# Tuning an antibody Fv against a bacterial DUF1330 protein

The target, a bacterial DUF1330 domain-containing protein: MPALVFGNIVAVRNPEGLAEYRRRAASTLEPYGGRFFLRGADIDVLEGDWVPGHVSVVEFPSAEHARRWYRSPEYQELVAVRTGVDLQLVLFEGEEG

The starting antibody Fv: VH: QVQLVESGAEVKKPGSSVKVSCKASGGTSRIFTFSWVRQAPGQGPEWMGGISSLYAATKYAPKFQGRVTITADDFAGTVYMELSSLRSEDTAMYYCAKSKNLIDFVSMSVWGKGTTVTVSS VL: QSVLTQPPSVSAAPGQKVTISCSGSSSDGELGLVSWYQQLPGTAPKLLIYDDDERPSGIPDRFSGSKSGTSATLGITGLQTGDEADYYCGTLDFSLGVHVVFGGGTKLTVL

Binder residues carry H: for the heavy chain or L: for the light chain, and target residues have no prefix. Numbering is sequential along each chain, without an antibody scheme. All structures and outcomes here are computed, not measured in an assay.

The site has a helical side, running from P15 to R23, beside strand residues I9 to V12, R39 and H54. Loops containing G40, D42, V51 and G53 border it.

At the start, H:I103 of CDR-H3 sits among I9, L18, R22 and H54, while H:D104 and L:D51 form salt bridges with R22. L:F94 lies against P15, E16 and A19. H:L54 touches V10 and makes a backbone hydrogen bond with V12. Each trial mutates the baseline, meaning the best design so far.

## Trial 1: H:A57S, H:N101H and L:V98E

With H:A57S, H:N101H and L:V98E, the modelled interaction gets stronger, and all three enter the baseline. The histidine keeps the asparagine's contact with H54, the glutamate stays against P15, and H:57 remains off the interface. Elsewhere, H:L102 meets G53, L:L33 meets R22, and L:K67 no longer sits near the similarly positive R23. Closer packing and less repulsion may explain the gain, but no single mutation can be credited.

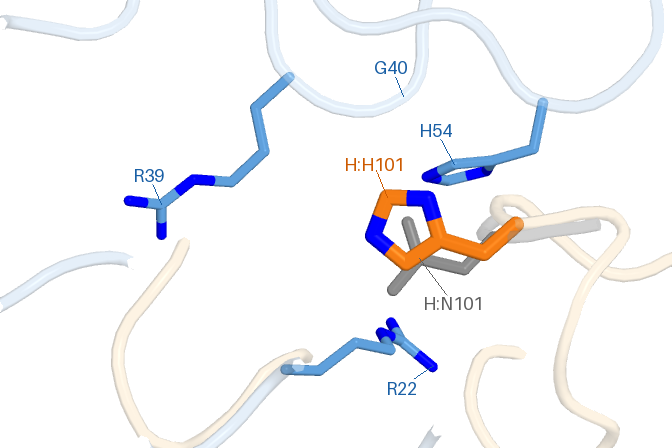
H:N101H beside R22, R39, G40 and H54, with the old side chain gray, the new one orange and target residues blue. The close-ups each come from a single predicted structure, whose polar contacts are dashed; the description keeps to bonds found in a majority of the models.

## Trial 2: H:Y55E and L:G32N

H:Y55E and L:G32N raise predicted affinity, and both are carried forward. The CDR-H2 tyrosine rests against V12 and P15, which the glutamate only grazes. L:32 has no steady contact before or after, so the contacts do not explain this improvement.

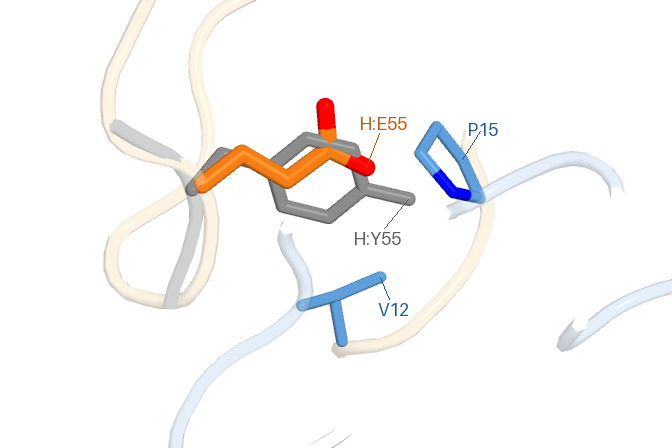
H:Y55E with target residues V12 and P15.

## Trial 3: H:T28E, H:E55L and H:D104E

The variant with H:T28E, H:E55L and H:D104E is predicted to bind far worse and is dropped. H:E28 reaches V51 and H:L55 settles against V12, but H:104 loses its salt bridge with R22. The contacts of H:L102 with G53 and L:L33 with R22 also disappear. Glutamate keeps aspartate's charge but adds a methylene, which may misplace the carboxylate, although the other mutations could contribute.

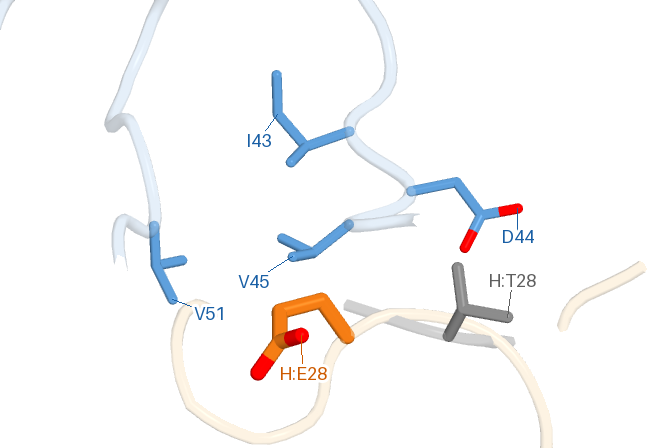
H:T28E near I43, D44, V45 and V51.

## Trial 4: H:L102I, L:L33E and L:F94R

Under H:L102I, L:L33E and L:F94R, predicted affinity falls sharply, so the baseline stays. The original residues touch G53, R22 and the P15, E16 and A19 patch, respectively. The variant cannot be placed reliably, leaving its contacts unknown. One plausible cost is putting charged side chains where hydrophobic ones cover the helix.

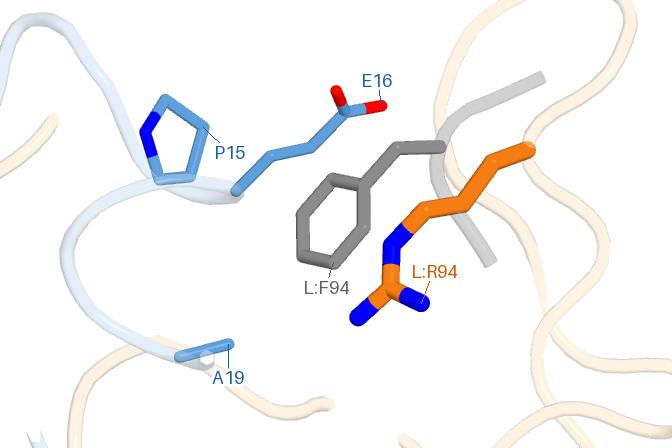
L:F94R beside P15, E16 and A19.

## Trial 5: H:H101N and H:L102G

H:H101N with H:L102G leaves predicted affinity about the same, and neither is kept. Like the histidine, the asparagine touches G40 and H54, and it adds hydrogen bonds to the backbone of G40 and D42. Glycine gives up the leucine's contact with G53. Elsewhere, H:E55 and L:L33 gain packing, while the baseline's salt bridge between L:E30 and R23 is lost. These gains and losses may cancel.

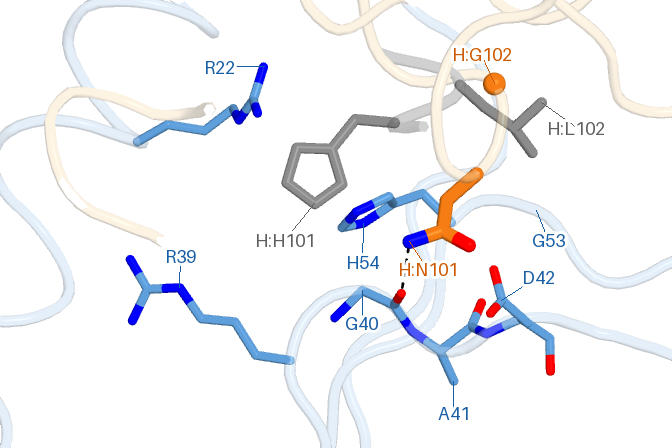
H:H101N and H:L102G with G40, D42, G53 and H54.

## Trial 6: H:I103W, H:D104Y and L:D51G

Combining H:I103W, H:D104Y and L:D51G makes the modelled interaction much weaker, and the set is discarded. No dependable arrangement of the complex emerges. The mutations remove the aspartates that pair with R22 and put a large indole where isoleucine fits among I9, L18, R22 and H54. Lost charge pairing and crowding are both reasonable suspects.

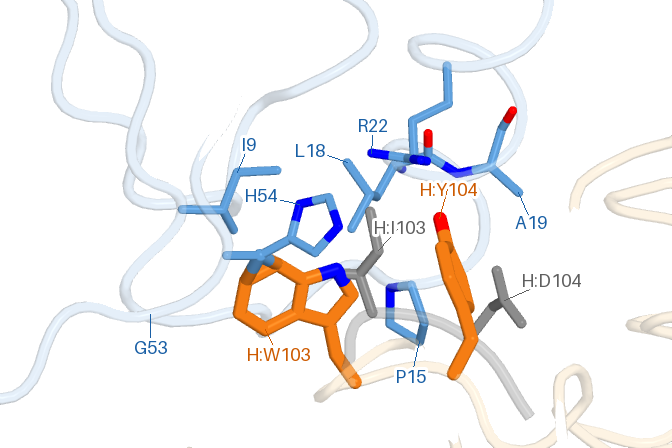
H:I103W and H:D104Y amid I9, L18, A19, R22 and H54.

## Trial 7: H:R30H

H:R30H is predicted to bind about as well as the baseline and is not adopted. Neither side chain holds a steady target contact from this CDR-H1 position, which fits the lack of effect.

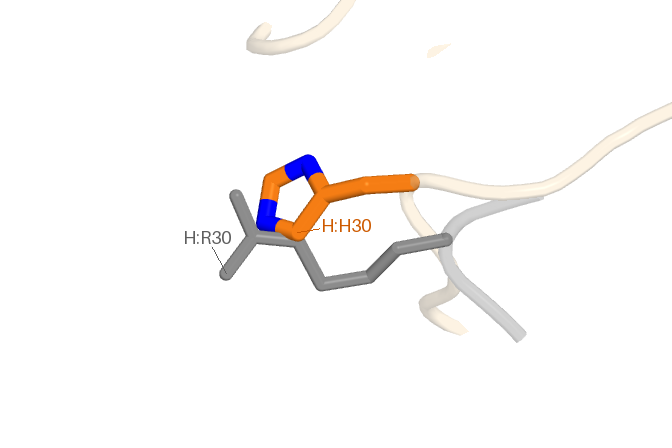
H:R30H, with no target residue near enough to draw.

## Trial 8: H:S29L, H:I31L and L:F94S

With H:S29L, H:I31L and L:F94S, predicted affinity drops steeply, and the baseline stands. The variant's position on the target is uncertain. Beforehand, H:S29 has no steady contact, H:I31 touches V51, and L:F94 covers P15, E16 and A19. Serine cannot supply the ring's broad nonpolar surface, a likely cost, though the CDR-H1 mutations may also matter.

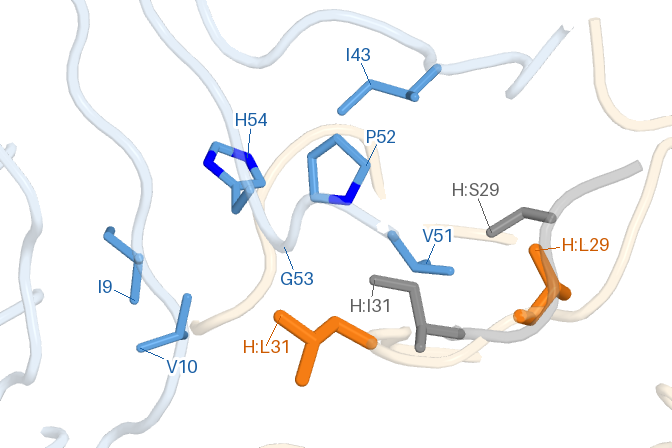
H:I31L and H:S29L near V10, V51, P52 and G53.

## Trial 9: H:I103M

H:I103M weakens the modelled interaction, so isoleucine stays. Methionine still reaches I9, L18 and H54 but loses R22. H:I31 and H:L102 also leave V51 and G53, although H:E55 gains contact with V12 and P15. Hydrophobicity alone seems insufficient here: a longer, flexible, unbranched chain may seat the loop differently.

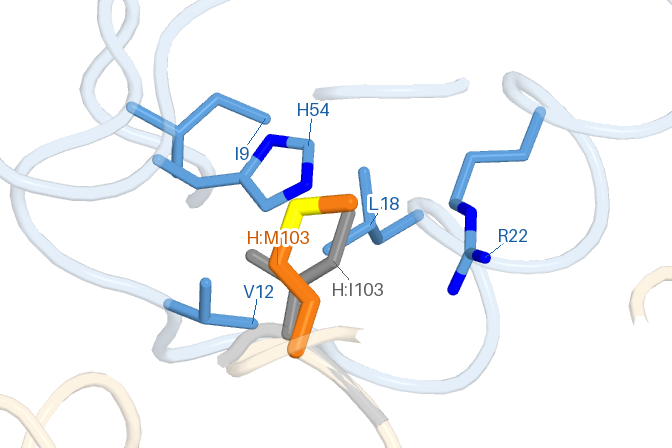
H:I103M among I9, V12, L18, R22 and H54.

## Trial 10: L:L33I and L:D51N

After L:L33I and L:D51N, predicted affinity is essentially unchanged, and the baseline is retained. Isoleucine preserves the leucine's contact with R22. The neutral asparagine loses the salt bridge and only brushes R22 and R39, while H:H101 gains a hydrogen bond to R22 and H:E55 gains packing. The charge at L:51 therefore looks dispensable in this setting, perhaps because the new contacts compensate.

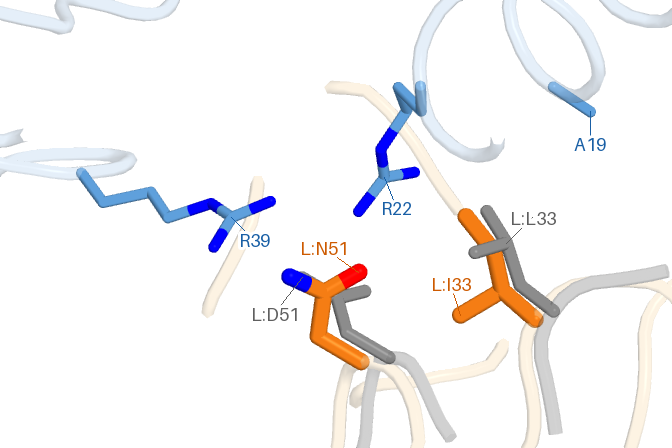
L:D51N and L:L33I beside A19, R22 and R39.

## Trial 11: H:L102H

H:L102H makes little difference to the modelled interaction and is not kept. Leucine rests against G53, whereas histidine merely skims G53 and H54. Together with the glycine in trial 5, this suggests that the side chain at H:102 contributes little.

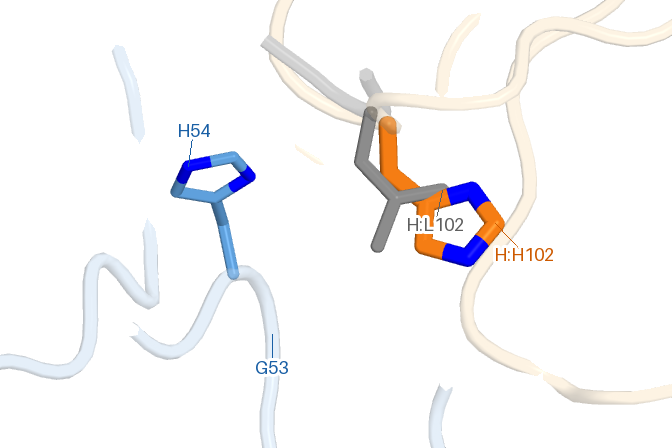
H:L102H next to G53 and H54.

## Trial 12: H:I103V

With H:I103V, predicted affinity holds about level, and the baseline keeps isoleucine. Valine is one carbon smaller yet still touches I9, L18, R22 and H54. Both residues branch at the beta carbon, unlike methionine, so a compact, branched shape may be what suits this pocket.

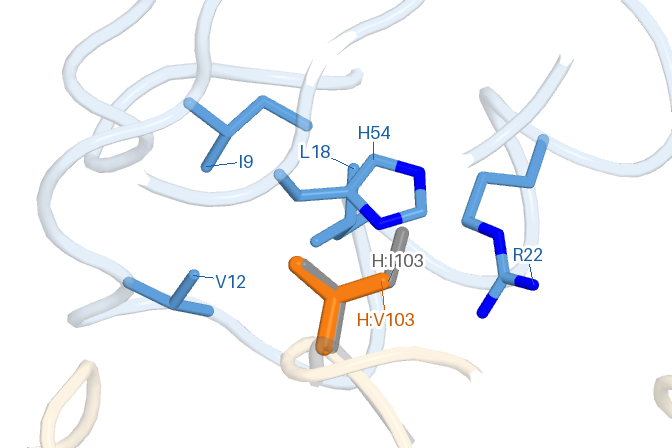
H:I103V among I9, V12, L18, R22 and H54.

## Trial 13: H:I103W and L:E30W

The pair H:I103W and L:E30W is predicted to bind far worse and is set aside. The prediction yields no trustworthy complex. Tryptophan may overfill the isoleucine's pocket, and at L:30 it removes the charge that pairs with R23. Both variants containing H:I103W fare badly, but neither isolates it.

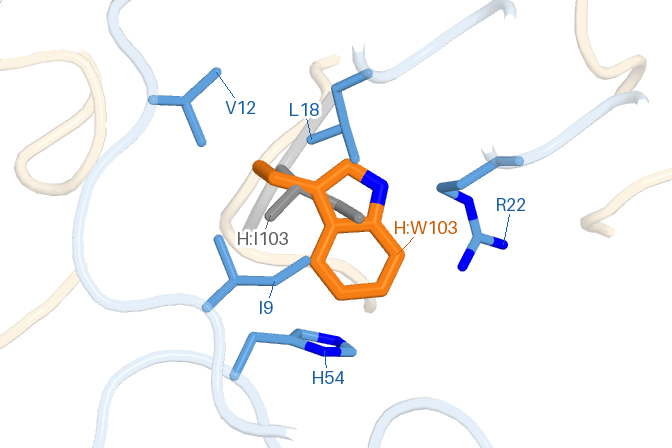
H:I103W with I9, V12, L18, R22 and H54.

## Trial 14: H:T28R, H:L54R and L:E30L

H:T28R, H:L54R and L:E30L greatly weaken the modelled interaction, and none is retained. The new contacts cannot be read with confidence. In the baseline, H:T28 has no steady partner, H:L54 lies against V10 with its backbone bonded to V12, and L:E30 pairs with R23. Arginine may suit the nonpolar V10 poorly, and every mutation here makes the binder more positive against an arginine-rich site.

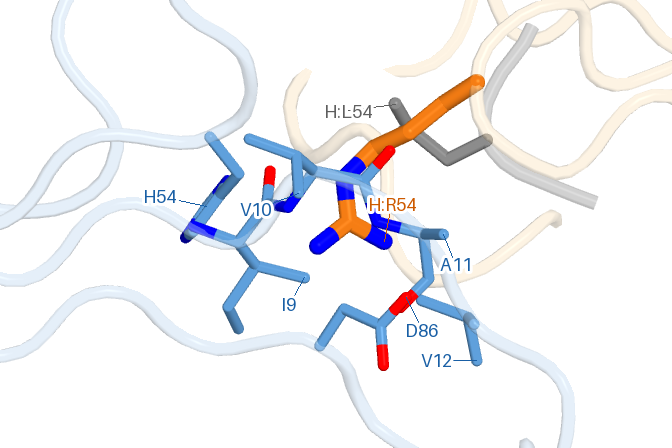
H:L54R, overlaid on the baseline's pose, near I9, V10, A11 and V12.

## Trial 15: H:I103G and L:F94L

On introducing H:I103G and L:F94L, predicted affinity falls a long way, so the baseline is unchanged. The variant finds no well-defined placement. Glycine leaves no side chain to fill the space among I9, L18, R22 and H54, and leucine offers the helix less flat surface than phenylalanine. Either loss, or both, could be responsible.

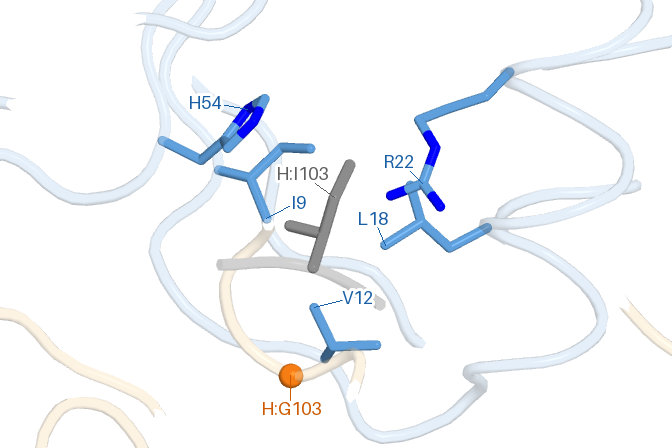
H:I103G amid I9, V12, L18, R22 and H54.

## Trial 16: L:L92E

L:L92E is predicted to bind better and joins the baseline. The CDR-L3 leucine only grazes A19, and the glutamate has no steady target contact, so direct contacts do not explain the gain. Extra negative charge may complement R22 and R23 from a distance, but that is an inference.

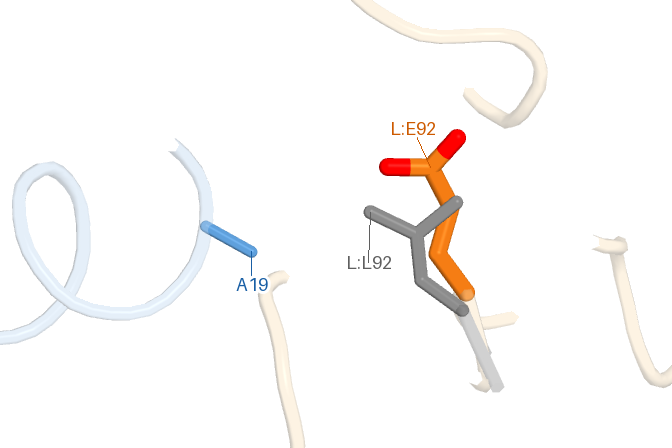
L:L92E near A19.

## Trial 17: H:H101N

H:H101N, this time alone, leaves the modelled interaction about as strong, and histidine stays. Asparagine keeps the contact with H54 but loses G40, whose backbone gains a hydrogen bond from H:K100. L:E30 also gains packing against R23. The asparagine's hydrogen bonds from trial 5 do not recur, so they may depend on its surroundings, such as the neighboring glycine.

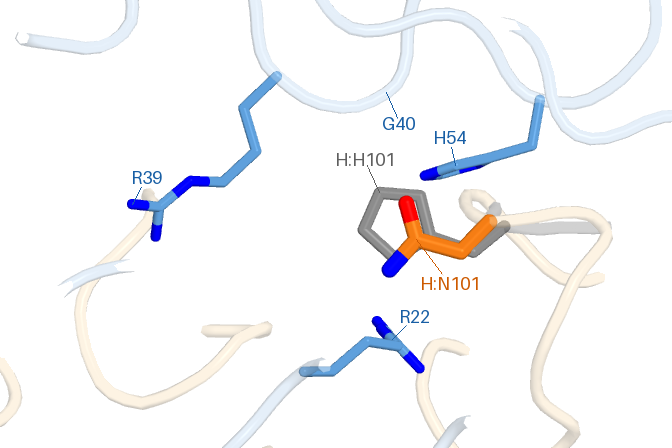
H:H101N beside R22, R39, G40 and H54.

## Trial 18: H:D104Y

H:D104Y lowers predicted affinity by a large margin and is discarded. Tyrosine gives up the salt bridge with R22, instead lying against P15, L18 and A19 and hydrogen bonding to the backbone of P15 and A19. Meanwhile, H:I103 loses I9 and R22, and H:L102 loses G53. The new contacts apparently cannot repay the lost charge pair and the disturbed seating of CDR-H3.

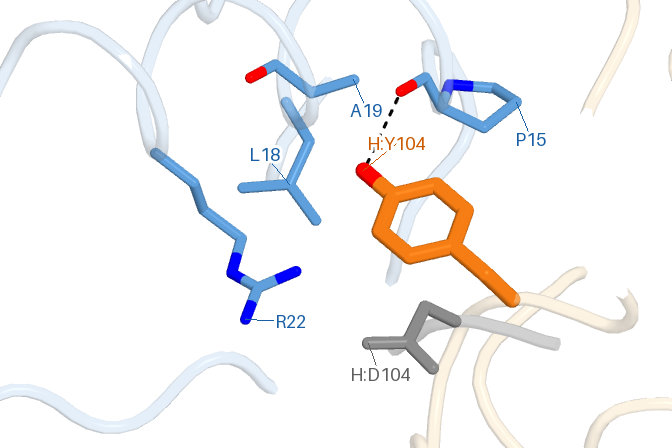
H:D104Y with P15, L18, A19 and R22.

## The final design

The best design overall is the baseline from trial 16: VH: QVQLVESGAEVKKPGSSVKVSCKASGGTSRIFTFSWVRQAPGQGPEWMGGISSLEASTKYAPKFQGRVTITADDFAGTVYMELSSLRSEDTAMYYCAKSKHLIDFVSMSVWGKGTTVTVSS VL: QSVLTQPPSVSAAPGQKVTISCSGSSSDGELNLVSWYQQLPGTAPKLLIYDDDERPSGIPDRFSGSKSGTSATLGITGLQTGDEADYYCGTEDFSLGEHVVFGGGTKLTVL

It carries H:Y55E, H:A57S, H:N101H, L:G32N, L:L92E and L:V98E, and is predicted to bind far better than the start. Its confidently modelled interface retains the starting contacts of H:L54, H:I103, H:D104 and L:F94. It also has salt bridges from H:K100 to D42 and from L:E30 to R23, and a hydrogen bond from L:N32 to R23.

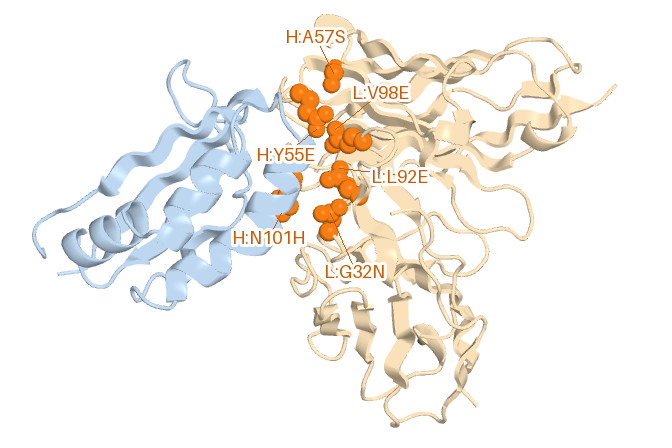
The whole final complex, with the target pale blue, the binder pale orange and side chains that differ from the start as orange spheres.

## What this target wants from a binder

The predictions favor a compact, branched hydrophobic residue at H:103, isoleucine or valine, seated among I9, L18, R22 and H54. Next to it they favor aspartate at H:104, paired with R22. Single mutations support both preferences.

They also favor keeping phenylalanine at L:94 against the helix, leucine at H:54 beside V10, and glutamate at L:30 near R23, although that evidence comes from combined mutations. Every improving trial adds a glutamate, suggesting that acidic residues around the rim suit this site. H:30, H:101, H:102, L:33 and L:51 each tolerate at least one substitution.

The predictions argue against methionine at H:103 and tyrosine at H:104. Less directly, they discourage tryptophan or glycine at H:103, glutamate at H:104, and arginine in place of the hydrophobic residues at H:54 and L:94. Overall, they favor preserving the fit of CDR-H3 around R22 over adding contacts that disturb it.